The target was a response regulator receiver domain-containing protein from Mucilaginibacter.

Target sequence: MPTTILFIEDNTDIRENTTELLELEGYQVITADNGTDGISMAKLHHPNLIISDVVMRGMDGFEVFELLLLDHNTRDIPFIFTSAMSERSHMEKALSIGYCNYLVKPYDDKDLFLIIEKVLGFPR

Starting nanobody, numbered sequentially along the chain: QVQLQESGGGLVQAGGSLRLSCAAAGRTSSIYAMGWFRQAPGKEREFVGTMSWGDGRTYYADSVKGRFIISRDNAKNTVYLQMNSLKPEDTAVYYCAALVRLGGYAAFQLYWGQGTQVTVSS

Computed backbone of the complex, before any changes:
Amino acid sequence: MPTTILFIEDNTDIRENTTELLELEGYQVITADNGTDGISMAKLHHPNLIISDVVMRGMDGFEVFELLLLDHNTRDIPFIFTSAMSERSHMEKALSIGYCNYLVKPYDDKDLFLIIEKVLGFPR
Amino acid sequence: QVQLQESGGGLVQAGGSLRLSCAAAGRTSSIYAMGWFRQAPGKEREFVGTMSWGDGRTYYADSVKGRFIISRDNAKNTVYLQMNSLKPEDTAVYYCAALVRLGGYAAFQLYWGQGTQVTVSS
């Protein structure tokens, strides 16, 4: 059974390119281009991992995380935050909430796969 | 990997002081920030404060501001939490946490210590 990742990213180029990288590595990928659809996809598909952009129009990635924690069926899905360039303020917020798996854009495939493997607990 | 070990917990009278230590081992050059959290019986874990490793800037929860001070050793492997004017409401297990850069440049993960008990008696 392939590992299923929900990837929430509003930038089309990043979403398509990252999906291709993950699929080539052997992951099954479900995408959403906004936080509200991301929550719906998490509830419908029960992915093994969620990777979400922090900065999105409407619902931001922290709000997605908080709403998923309220539902017993989604609260245990591991979550990785991503954001571009403004790592200090957003990473500080993730640290202050006591949950921080974080990927700062731009990242290469090695950083992406490393944090996924660490979060999912895959041995090397 | 980074391993964190808290120490310095114990029983203290209200109005007293206590200093907690958190020693980091392993890949300590990868530490981006360190902080303290606490969890009282029957409550959710709450943020106490953090220190950024690069510039030493600190940030505290309102409930401890002015009473608790985060500092670090010159050796840069140990962070402290000086707790002054302690109240029974400060009774909790105190956890050290470190935000650590993984592998390359872009990935970060939060690592936790095991916790140390602080009990403030009236």

Every structure and binding outcome here was predicted from a model of the interface, and none was measured.

The first trial made the edits R57D in the binder's CDR2 and G104R in its CDR3, and came out far behind in the prediction. R57 had formed a salt bridge with target E92 while sitting near the like-charged target R88, and the aspartate paired with R88 instead. Arginine at 104 lost the glycine's backbone hydrogen bond to target D111, and binder L102 came off target L114 and I115. A new salt bridge apparently could not offset a loosened CDR3.

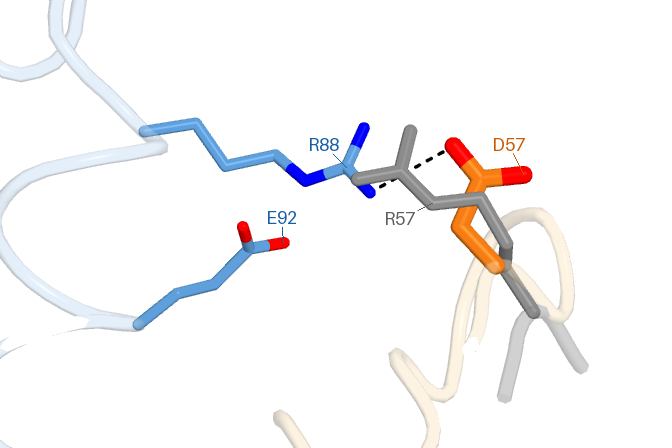
R57D beside target R88 and E92, with the old side chain gray, the new one orange and target residues blue. These views use one predicted model apiece and draw its polar contacts as dashes; the text goes by what most predictions agree on, which may be fewer bonds.

Trial 2 returned to the starting design, still the parent sequence, with R57N and L99P. Predicted binding was essentially unchanged, and the parent stayed. N57 had no lasting contact, while proline at CDR3 position 99 kept the leucine's packing on target M91 and C100 and added L95. The salt bridge at 57 and the hydrogen bond from binder G104 both disappeared, suggesting that neither was indispensable.

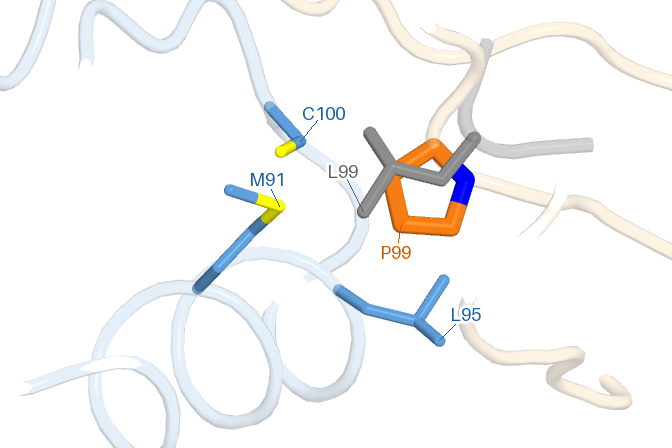
L99P with target M91, L95 and C100.

Trial 3 combined F108L and Y111G in CDR3, a pair predicted to be severely damaging. F108 had rested on target M91 and V104, its backbone paired with target Y102, whereas Y111 had only grazed target K118. The variant could not be placed reliably, so the loss of the ring at 108 was a plausible but unproven cause.

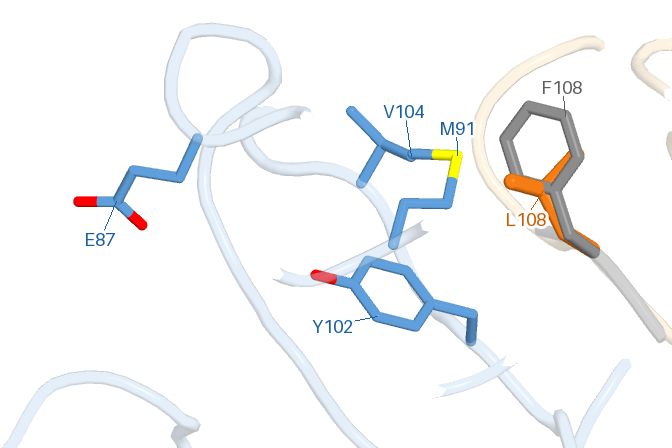
F108L with target E87, M91, Y102 and V104.

With Y32K in CDR1, T50L in CDR2 and G103L in CDR3, trial 4 greatly reduced predicted binding. Y32 had lain against target M91, T50 against target L95, and G103 just within reach of target L114. No dependable complex emerged to show whether the new charge or the added bulk was responsible.

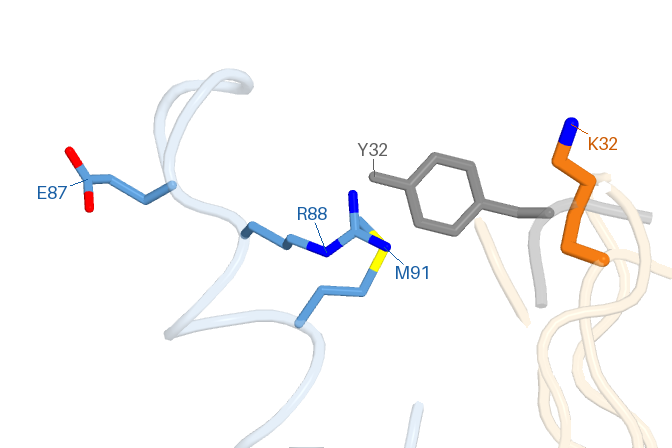
Y32K with target E87, R88 and M91.

Trial 5 brought together Y32N, R57S and L110P, and fell far behind in the prediction. L110, in CDR3, had covered target L95, G98 and C100 and made a backbone hydrogen bond with C100. Proline has no amide hydrogen and might have disrupted that pairing, although the binding mode was too uncertain to tell.

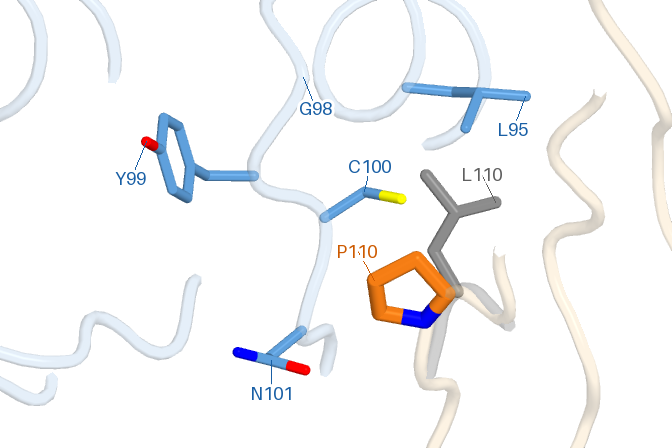
L110P with target L95, G98, Y99, C100 and N101.

Y32F and L102T, in trial 6, were predicted to impair binding sharply. The first edit removed only a hydroxyl. The second shortened a CDR3 leucine that had lain across target L114, I115 and K118. Losing that nonpolar cover seemed the likelier cause, but there was no trustworthy model to confirm it.

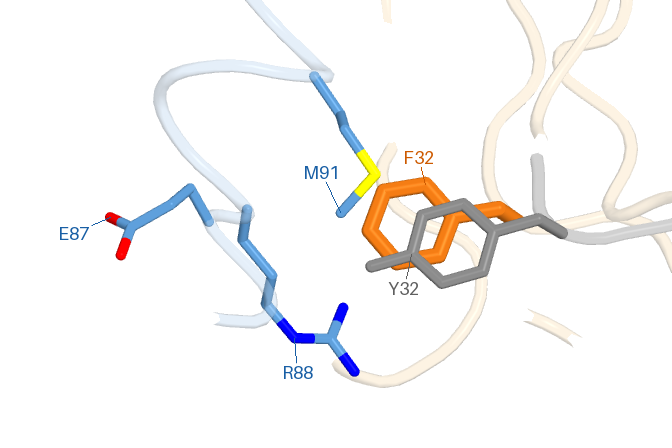
Y32F with target E87, R88 and M91.

In trial 7, the edits were S52K in CDR2 and Y105F in CDR3, and predicted binding dropped steeply. S52 had only brushed target E92, as Y105 had target D111. Lysine might have paired with E92 or been repelled by target R88, but the variant found no convincing placement, and the slight original contacts did not explain the drop.

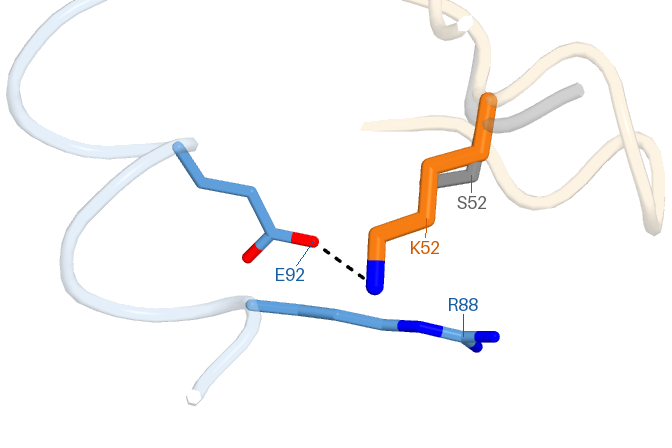
S52K with target R88 and E92.

Trial 8 tested R57Q with A106M and came out behind in the prediction. Q57 lost the salt bridge to target E92. In CDR3, methionine kept the alanine's backbone pairing with target V104 and its packing on target Y107 and D111, and also reached target M85. A backbone hydrogen bond to D111 appeared at binder 106 as the one from G104 vanished. The broader contact left the decline unexplained.

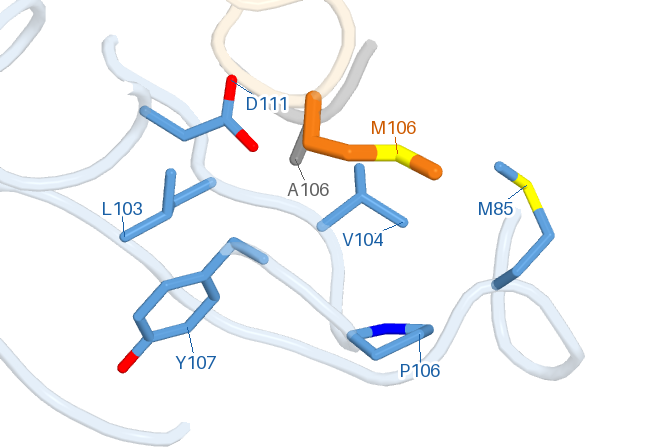
A106M with target M85, L103, V104, P106, Y107 and D111.

The pair L110T and Y111F, in trial 9, was predicted to be very damaging. Threonine preserved the backbone bond with target C100 but gave up the leucine's packing, and F111 drifted from target K118. Binder L102 also left target L114, and G104 lost its bond to target D111. Backbone pairing at 110 seemed insufficient without nonpolar contact around it.

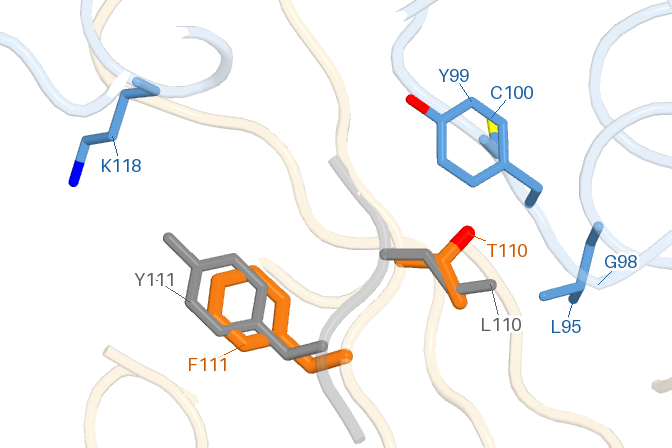
L110T and Y111F with target L95, G98, Y99, C100 and K118.

Trial 10 introduced L102K and L110F, and predicted binding was much reduced. One edit put a charge where leucine had met target L114 and I115, and the other put a rigid ring where leucine had fitted against target L95 and C100. Either could have been costly, and no reliable structure distinguished them.

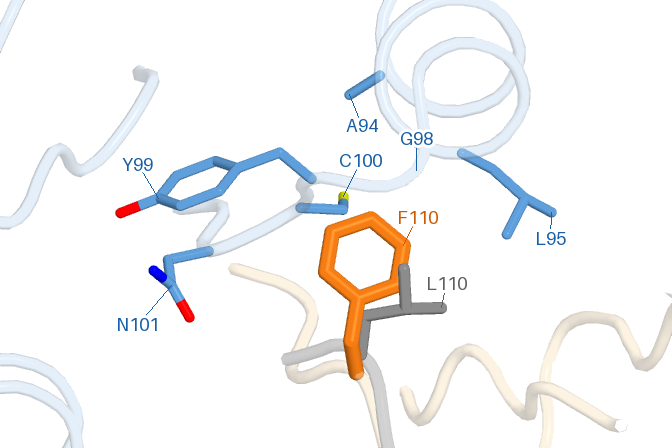
L110F, with the variant laid onto the earlier design's pose, beside target A94, L95, G98, Y99, C100 and N101.

Y32R and L110I made up trial 11, which landed far behind the parent sequence in the prediction. Arginine replaced a ring on target M91 with a positive charge near target R88, while isoleucine changed the branching of the side chain on target L95. The complex was unresolved, so neither edit could be singled out.

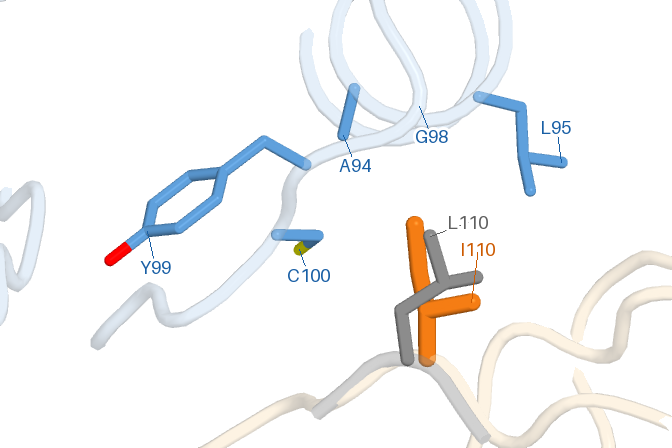
L110I with target A94, L95, G98, Y99 and C100.

Trial 12 paired Y32L with F108A and was predicted to impair binding heavily. Both original rings had rested on target M91. Removing them together may have left that methionine poorly covered, though again the binder had no credible placement.

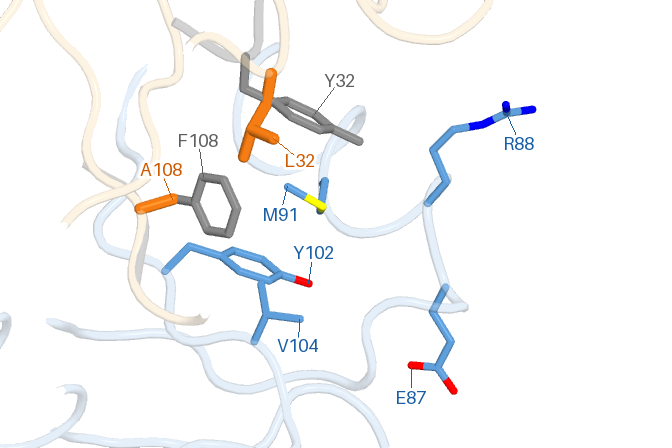
F108A and Y32L with target E87, R88, M91, Y102 and V104.

For trial 13, the edits Y105R and F108D were predicted to be tolerated, roughly matching the parent sequence without replacing it. However, the binder sat in a different pose. R105 formed salt bridges with target D13 and E16, and D108 left target M91 and V104 to hydrogen-bond with target T31. The result therefore gave no evidence that aspartate suited the original nonpolar site.

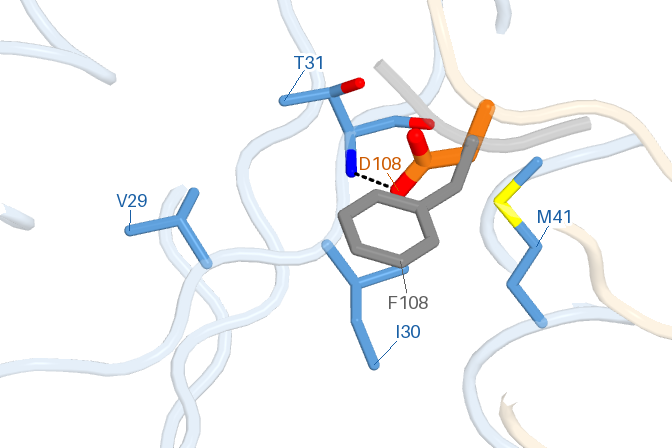
F108D, with the old binder laid onto the new pose, beside target V29, I30, T31 and M41.

Trial 14 combined S52W and Q109F, and predicted binding was improved. Where serine had hardly reached the target, tryptophan spread over its R88, M91, E92 and L95 and hydrogen-bonded to E92. In CDR3, F109 traded the glutamine's hydrogen bond with target N101 for packing on N101, K118 and V119. Binder Y111 also engaged K118, while L110 lost its backbone bond to target C100. The rings probably helped by burying more surface, though their contributions could not be separated. This design became the parent sequence.

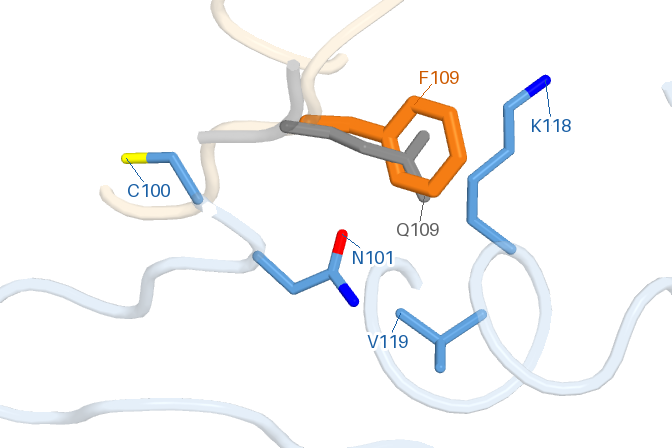
Q109F with target C100, N101, K118 and V119.

Trial 15 added D55Y in CDR2 with Y105S and A107F in CDR3, and came out ahead in the prediction. Y55 gave up the salt bridge to target R88 and found no stable partner, and the pose shifted. S105, replacing a tyrosine with little contact, paired with the backbone of target V104 and hydrogen-bonded to target P106 and D111. F107 left the alanine's place on target I115 to pack on target M91 and V104 and pair with the backbone of target Y102.

These were the roles first held by binder A106 and F108, so the loop had apparently slid by one residue, keeping a small side chain and a ring at the same target sites. Binder W52 lost its contact with target R88 and its hydrogen bond to E92. All three edits were carried forward.

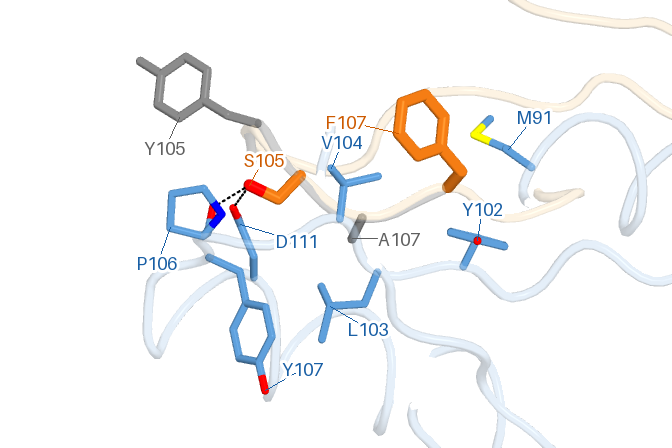
Y105S and A107F with target M91, Y102, L103, V104, P106, Y107 and D111.

In trial 16, Y32E and G104N were predicted to be advantageous, and both entered the parent sequence. Position 32 was by now off the target, with either side chain. N104 retained the glycine's backbone hydrogen bond to target D111, and binder L102 regained target I115. That packing may have helped, but the edited residues' own contacts did not account for the gain.

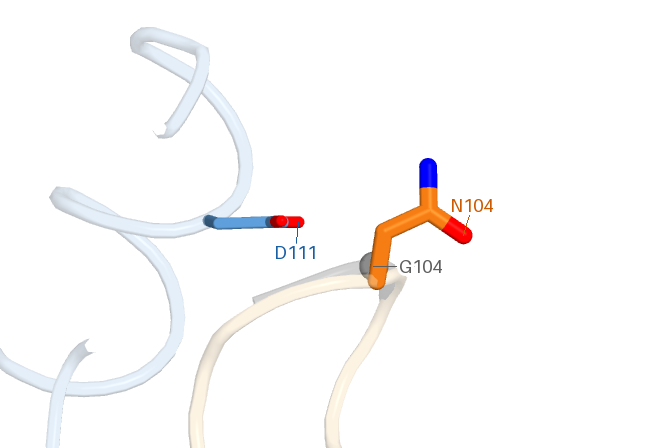
G104N with target D111.

Trial 17 made the edits N104K, S105F and A106Y, which greatly reduced predicted binding. N104 and S105 had hydrogen-bonded to target D111, and A106 had tucked against target I115. Larger side chains may have crowded this close-fitting stretch, and phenylalanine lacked the serine's hydroxyl, but no reliable complex was available to check.

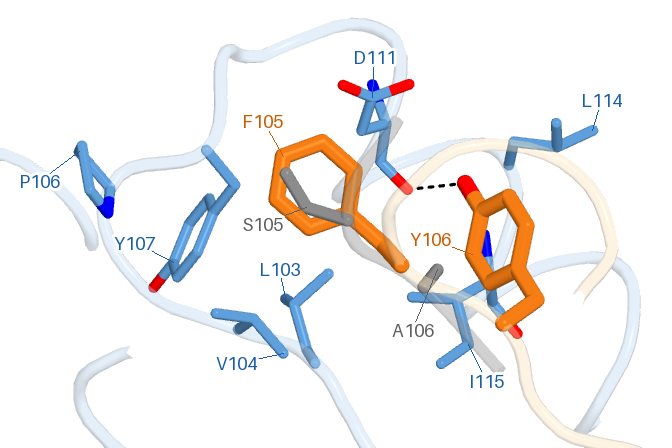
S105F and A106Y with target L103, V104, P106, Y107, D111, L114 and I115.

The best design overall came from trial 16. It carried Y32E, S52W, D55Y, G104N, Y105S, A107F and Q109F, had a confidently modelled interface, and stood far ahead of the start in predicted binding.

Final sequence: QVQLQESGGGLVQAGGSLRLSCAAAGRTSSIEAMGWFRQAPGKEREFVGTMWWGYGRTYYADSVKGRFIISRDNAKNTVYLQMNSLKPEDTAVYYCAALVRLGNSAFFFLYWGQGTQVTVSS

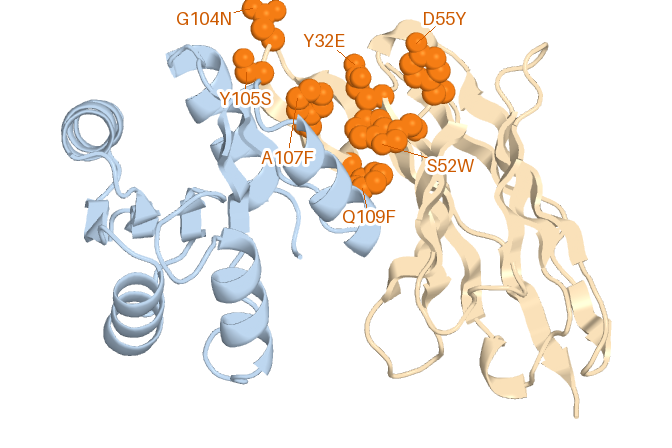
The whole final complex, with the target pale blue, the binder pale orange and side chains that differ from the start as orange spheres.

Taken together, the predictions favored broad nonpolar cover over two target helices, with backbone pairing to the strand at target Y102 and V104. On one helix, binder W52 and F107 covered target M91, while W52 and F109 met target L95. On the other, binder L102 lay across target L114, I115 and K118, A106 fitted against I115, and F108 and L110 reached target K118 and F122. Along the strand, the favored arrangement was a small polar residue at binder 105, bonding to target D111, and an aromatic at 107, against target V104.

Salt bridges to target R88 or E92 appeared optional. The predictions disfavored designs that shortened or charged binder L102, stripped the ring from the site on target M91 and V104, or enlarged positions 104 to 106 together. Since the edits always came in groups and the loop could slide, these preferences were best read as the chemistry suited to each target patch, whichever binder position supplied it.